# Shaping an antibody interface on a ThiS family protein

The starting design is an antibody Fv, a VH chain paired with a VL chain, and it has no settled position on its target, a ThiS family protein from Flavobacteriales. Every structure and outcome here is predicted by a model, and none is measured.

Target: MEISYFGEIAEKTNKTSENLQEISDVNSLITFLKITYHLNESDFQIAVNHSIIEISEEKNLEEIDEIAVLSAFAGG

Starting design: VH: EVQLVESGGGLVQPGGSLRLSCAASGFTDDLSLIHWVRQAPGKGLEWVASILDFVRKTYYADSVKGRFTISADTSKNTAYLQMNSLRAEDTAVYYCARETVGYGSDEISYYWGQGTLVTVSS VL: DIQMTQSPSSLSASVGDRVTITCRASQSIYDRLAWYQQKPGKAPKLLIYSASRLQSGVPSRFSGSRSGTDFTLTISSLQPEDFATYYCQQLGTPSSSAYTFGQGTKVEIK

Numbering runs sequentially along each chain. Binder residues carry VH or VL, and all others belong to the target. Each round edits the parent, the best design so far.

## The VH loops and their VL neighbours

Round 1 tries VH F54→L in CDR-H2, where the original ring has no reliable partner to name. Following the edit, the modelled complex is about equally stable. The pose remains uncertain, and the starting design stays the parent.

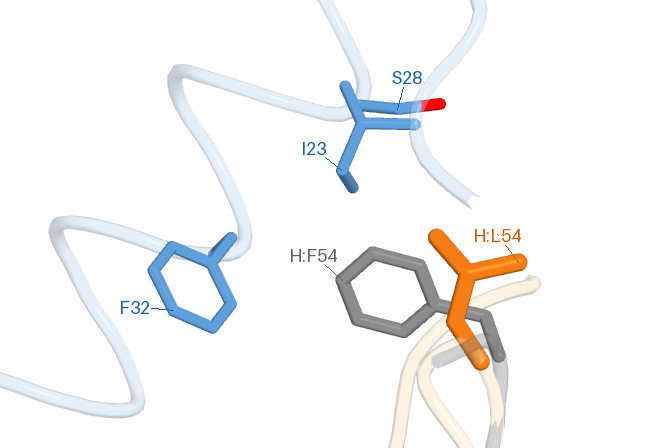
VH F54→L near target I23, S28 and F32, with the old side chain gray, the new one orange and target residues blue. The close-ups each come from a single predicted structure, whose polar contacts are dashed; the text goes by what most predictions agree on, which may be fewer bonds.

Round 2 rewrites more of that loop with VH F54→S, V55→N and R56→L. The predicted change in binding is a decrease. Two hydrophobic side chains turn polar and a charge disappears, but without a dependable pose the cause stays open.

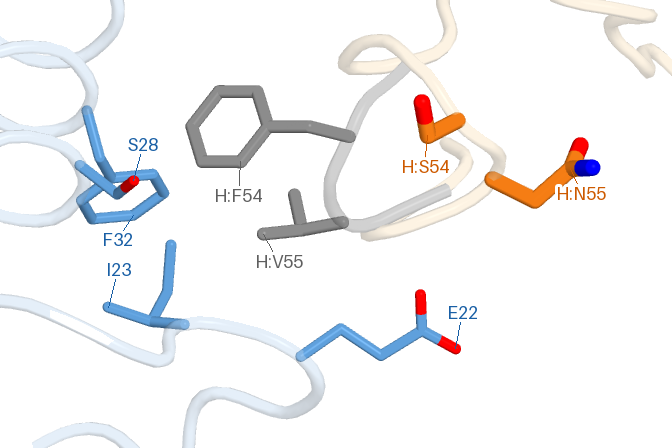
VH F54→S and V55→N near target E22, I23, S28 and F32.

Round 3 combines VH S32→K, VH E99→K and VL S95→N. These edits probably leave the binder holding less tightly, according to the prediction. The shift toward positive charge could matter, though no contacts confirm it.

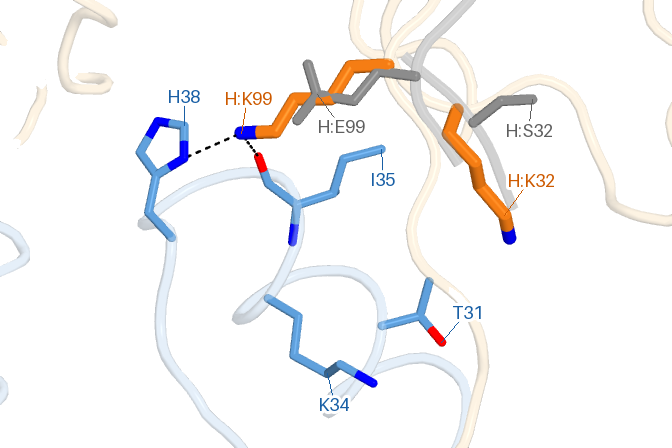
VH E99→K and S32→K near target T31, K34, I35 and H38.

Round 4 brings VH L31→F, VH V101→H and VL R53→L. The variant's computed affinity appears lower than the parent's. Both VH side chains grow, but the placement is too uncertain to show any crowding.

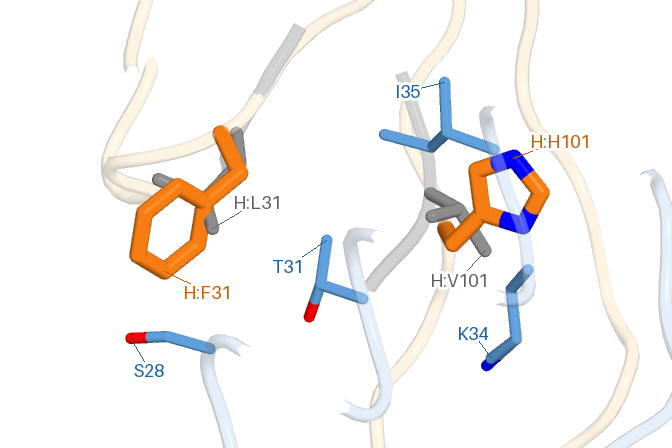
VH L31→F and V101→H near target S28, T31, K34 and I35.

Round 5 pairs VH I108→M with VL S50→A. After these edits, the predicted complex is about as stable as before. There is still no clear pose, and the parent is unchanged.

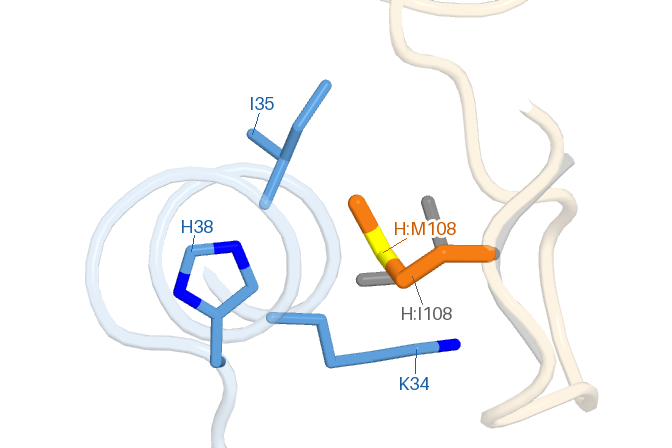
VH I108→M near target K34, I35 and H38.

Round 6 makes VH L33→Q and VH K57→R, at positions with no assignable contacts so far. Predicted binding increases, and both edits carry forward. A defined pose emerges: VH Q33 rests against target I35, while VH R57 forms a salt bridge with E18 and a hydrogen bond to the N19 backbone. Engaging a helix and a strand together may fix the orientation, though neither edit can be credited alone.

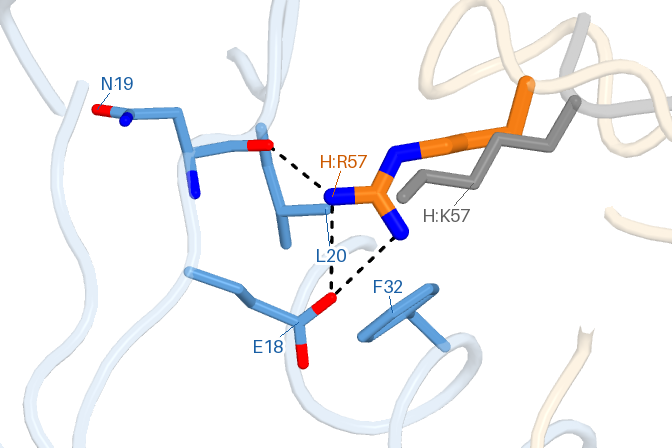
VH K57→R near target E18, N19, L20 and F32.

## Around CDR-L3 and CDR-H2

Round 7 tries VL P94→L, replacing a proline that only grazes target T36. In the model, this probably tightens binding, and the variant becomes the parent. The leucine lies against K12, and its backbone hydrogen-bonds to N14. Removing proline frees the backbone and restores its amide hydrogen, which may help the loop settle. Contacts also shift across the interface: VH Q33 gains a bond to the I35 backbone, while VH F54 leaves S28 and T31.

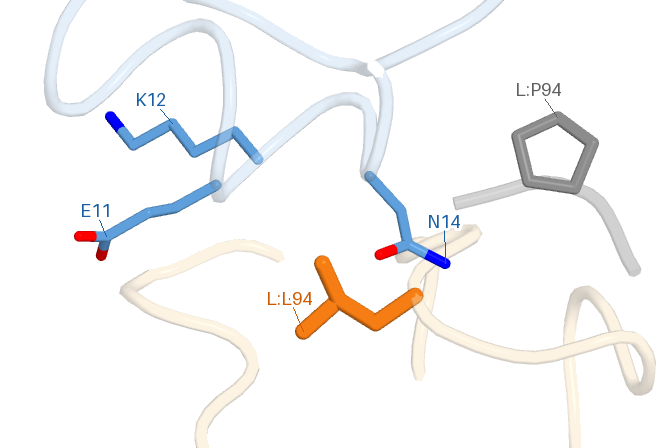
VL P94→L near target E11, K12 and N14, with the old binder laid onto the new pose.

Round 8 combines VH L52→V, VH S105→T and VL T93→V. Beforehand, the leucine contacts target F32 and I35, the serine's backbone bonds to K34, and the threonine brushes K12, T36 and Y37. The variant's predicted affinity seems higher, and all three edits are kept. VH V52 now sits against T36, VH T105 retains the backbone bond, and VL V93 meets Y37. VH F54 also gains T31 and I35. Better hydrophobic packing along this helix is a plausible reason, but the edits' contributions cannot be separated.

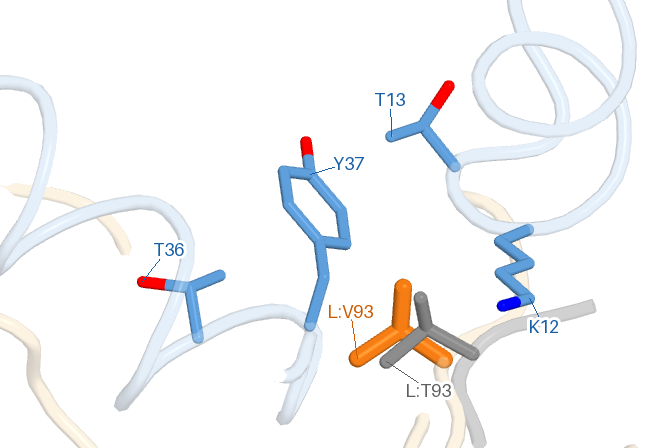
VL T93→V near target K12, T13, T36 and Y37.

Round 9 makes VL R53→S and VL Y99→D. The arginine hardly reaches target N40, whereas the tyrosine bonds to the T36 backbone and leans on H38. With these edits, the modelled complex is less stable, so the parent stays. Neither new residue holds a steady contact. The tyrosine is likely the larger loss, since aspartate lacks both its reach and its ring.

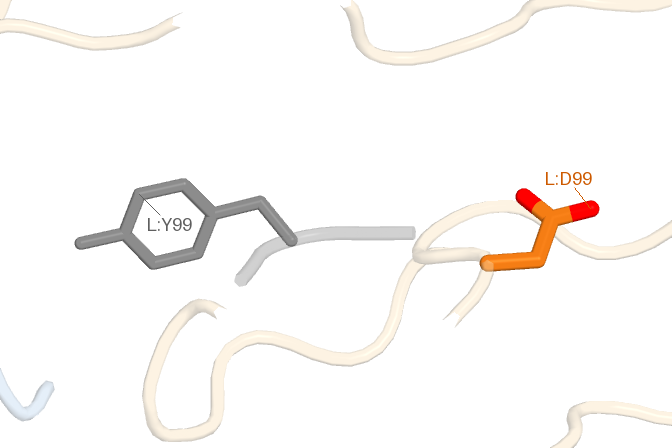
VL Y99→D, with the old binder laid onto the new pose.

Round 10 tries the reversal VH R57→K. The arginine pairs with target E18 but also lies near the positive K15. Predicted binding shows essentially no change, and the parent keeps arginine. Lysine preserves the salt bridge, bonds to the N19 backbone and touches L20. Either positive residue seems to serve here, hinting that VH Q33 may have mattered more in round 6.

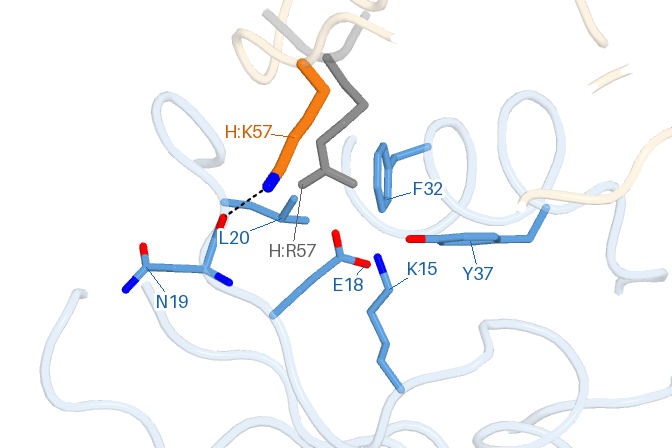
VH R57→K near target K15, E18, N19 and L20.

## The VL loops around target H38

Round 11 makes VL L91→A. The leucine meets target H38 with both its side chain and a backbone hydrogen bond. The edit probably leaves the binder holding far less tightly, by the prediction, and is dropped. Alanine keeps the bond but loses the packing, suggesting that nonpolar bulk against the histidine matters. VL Y30 also loses E8, and VL D31 loses its bond to N40.

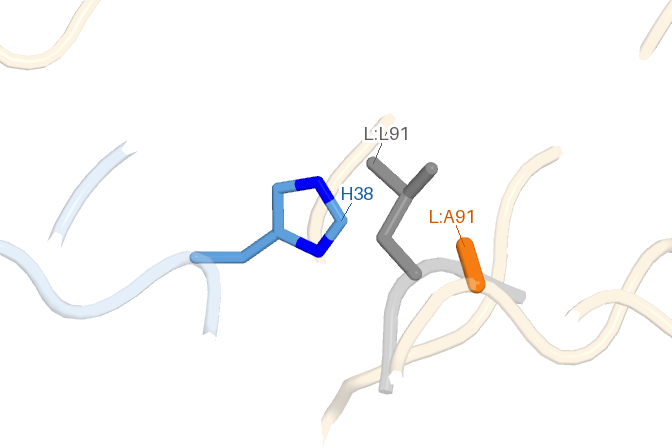
VL L91→A beside target H38.

Round 12 tries VL R32→Y. The arginine bonds to the backbones of target K12 and Y37 and lies against K12 and H38. Computed affinity appears far lower than the parent's. Tyrosine retains the packing and the Y37 bond, but not the bond to K12. Arginine's branched tip can donate hydrogen bonds in several directions, so it may bridge these two stretches of backbone as a hydroxyl cannot.

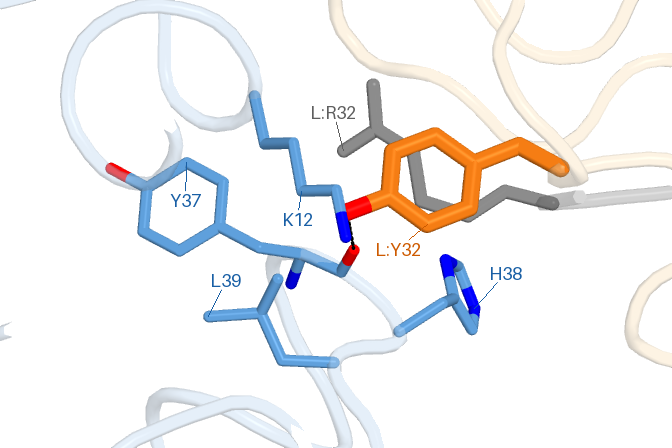
VL R32→Y near target K12, Y37, H38 and L39.

Round 13 replaces the same bridging arginine through VL R32→N. Following the edit, the predicted complex is less stable, and arginine stays. Asparagine only skims Y37 and H38, presumably too short to span the gap. Both replacements break the bridge, but the local contacts do not explain why tyrosine costs more.

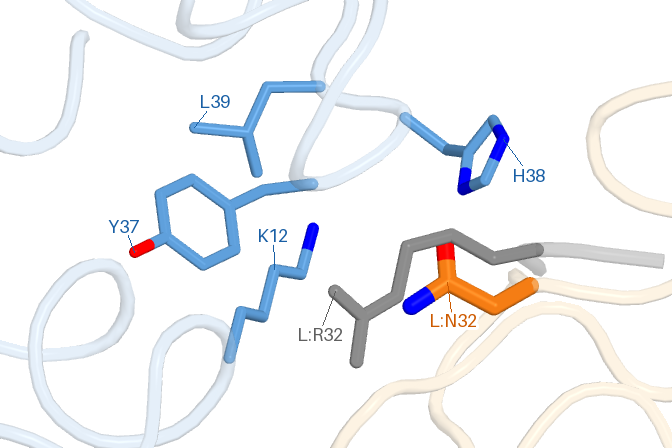
VL R32→N near target K12, Y37, H38 and L39.

Round 14 pairs VL L91→I with VL L94→I. The first leucine presses on target H38, while the second, in this parent, only brushes N14. The predicted effect on binding is a decrease. The isoleucines make much the same local contacts, yet VH L31 loses S28 and VH F54 loses T31 and I35. Branching closer to the backbone may nudge the whole Fv.

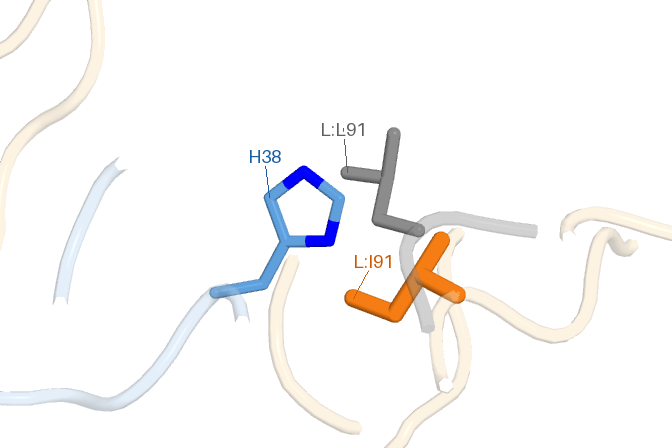
VL L91→I beside target H38.

Round 15 edits those same leucines, beside H38 and N14, with VL L91→S and VL L94→S. The model indicates that binding is probably much weaker. VL S91 loses both its packing and its backbone bond to H38, and VL S94 just grazes T13. The salt bridge from VH R56 to E22 also disappears. This fits a need for bulk at VL position 91, although the second edit may contribute.

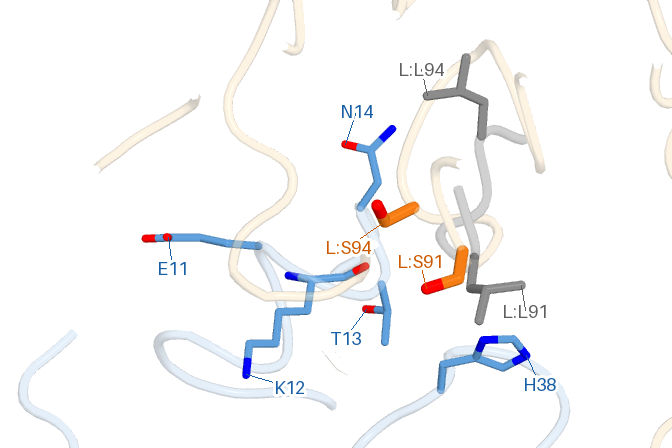
VL L91→S and L94→S near target K12, T13, N14 and H38.

Round 16 combines VL S50→T and VL L91→V, where the serine hydrogen-bonds to target N40 and the leucine contacts H38. Predicted affinity seems far below that of the parent, which stays in place. Threonine loses the N40 bond, while valine keeps both kinds of contact with H38. The lost bond and a poorer fit from the shorter, differently branched valine could each play a part.

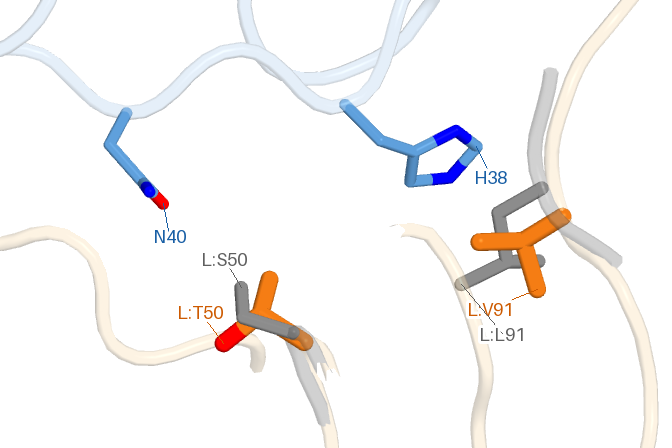
VL L91→V and S50→T near target H38 and N40.

## CDR-H1 and CDR-L1

Round 17 makes VH L31→V and VL Y30→K. The leucine covers target S28 and T31, and the tyrosine rests on E8 and K12 while hydrogen-bonding to E11. After these edits, the modelled complex is far less stable, and neither is kept. Valine reaches only T31, lysine scarcely meets E11 and K12, and VH F54 loses T31, F32 and I35. Lost packing on both chains is the likely cause, and a positive charge near the glutamates apparently does not compensate.

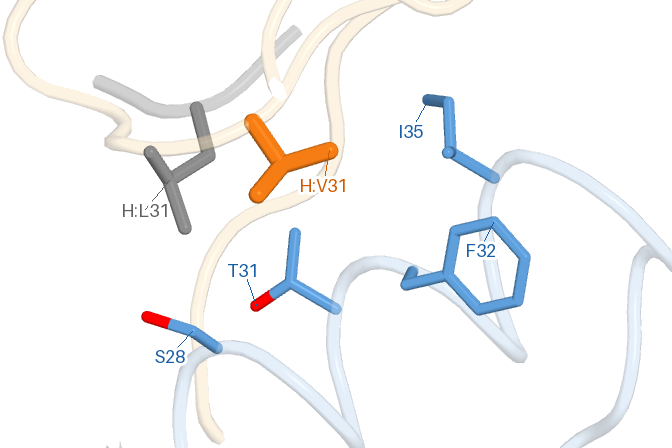
VH L31→V near target S28, T31, F32 and I35.

## The whole interface

The best design is the one from round 8, carrying VH L33→Q, L52→V, K57→R and S105→T with VL T93→V and P94→L. It is predicted to bind far better than the start, in a confidently modelled pose.

Final design: VH: EVQLVESGGGLVQPGGSLRLSCAASGFTDDLSQIHWVRQAPGKGLEWVASIVDFVRRTYYADSVKGRFTISADTSKNTAYLQMNSLRAEDTAVYYCARETVGYGTDEISYYWGQGTLVTVSS VL: DIQMTQSPSSLSASVGDRVTITCRASQSIYDRLAWYQQKPGKAPKLLIYSASRLQSGVPSRFSGSRSGTDFTLTISSLQPEDFATYYCQQLGVLSSSAYTFGQGTKVEIK

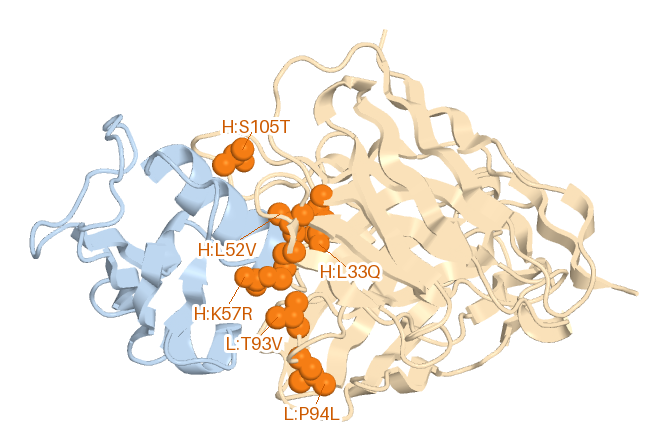
The final complex, with the target pale blue, the binder pale orange and side chains that differ from the start as orange spheres.

The predictions favor a binder that surrounds the target helix from T31 to Y37 and the H38 just beyond it. Hydrophobic side chains at VH L31, V52, F54, V55 and V101 and at VL V93 cover the helix, while VH Q33 and VL Y99 hydrogen-bond to its backbone. Target H38 lies among VH E99 and VL R32, L91 and Y99. Single edits give the clearest evidence here, favoring leucine at VL 91 for packing and arginine at VL 32 for bridging the K12 and Y37 backbones.

Around that centre, the predictions favor keeping a positive residue at VH 57 opposite E18, whether arginine or lysine. Leucine does better than proline at VL 94, and paired edits suggest retaining the tyrosines at VL 30 and 99. The changes to avoid are shrinking or rebranching VL L91, breaking the VL R32 bridge, and trading those aromatic rings for charges.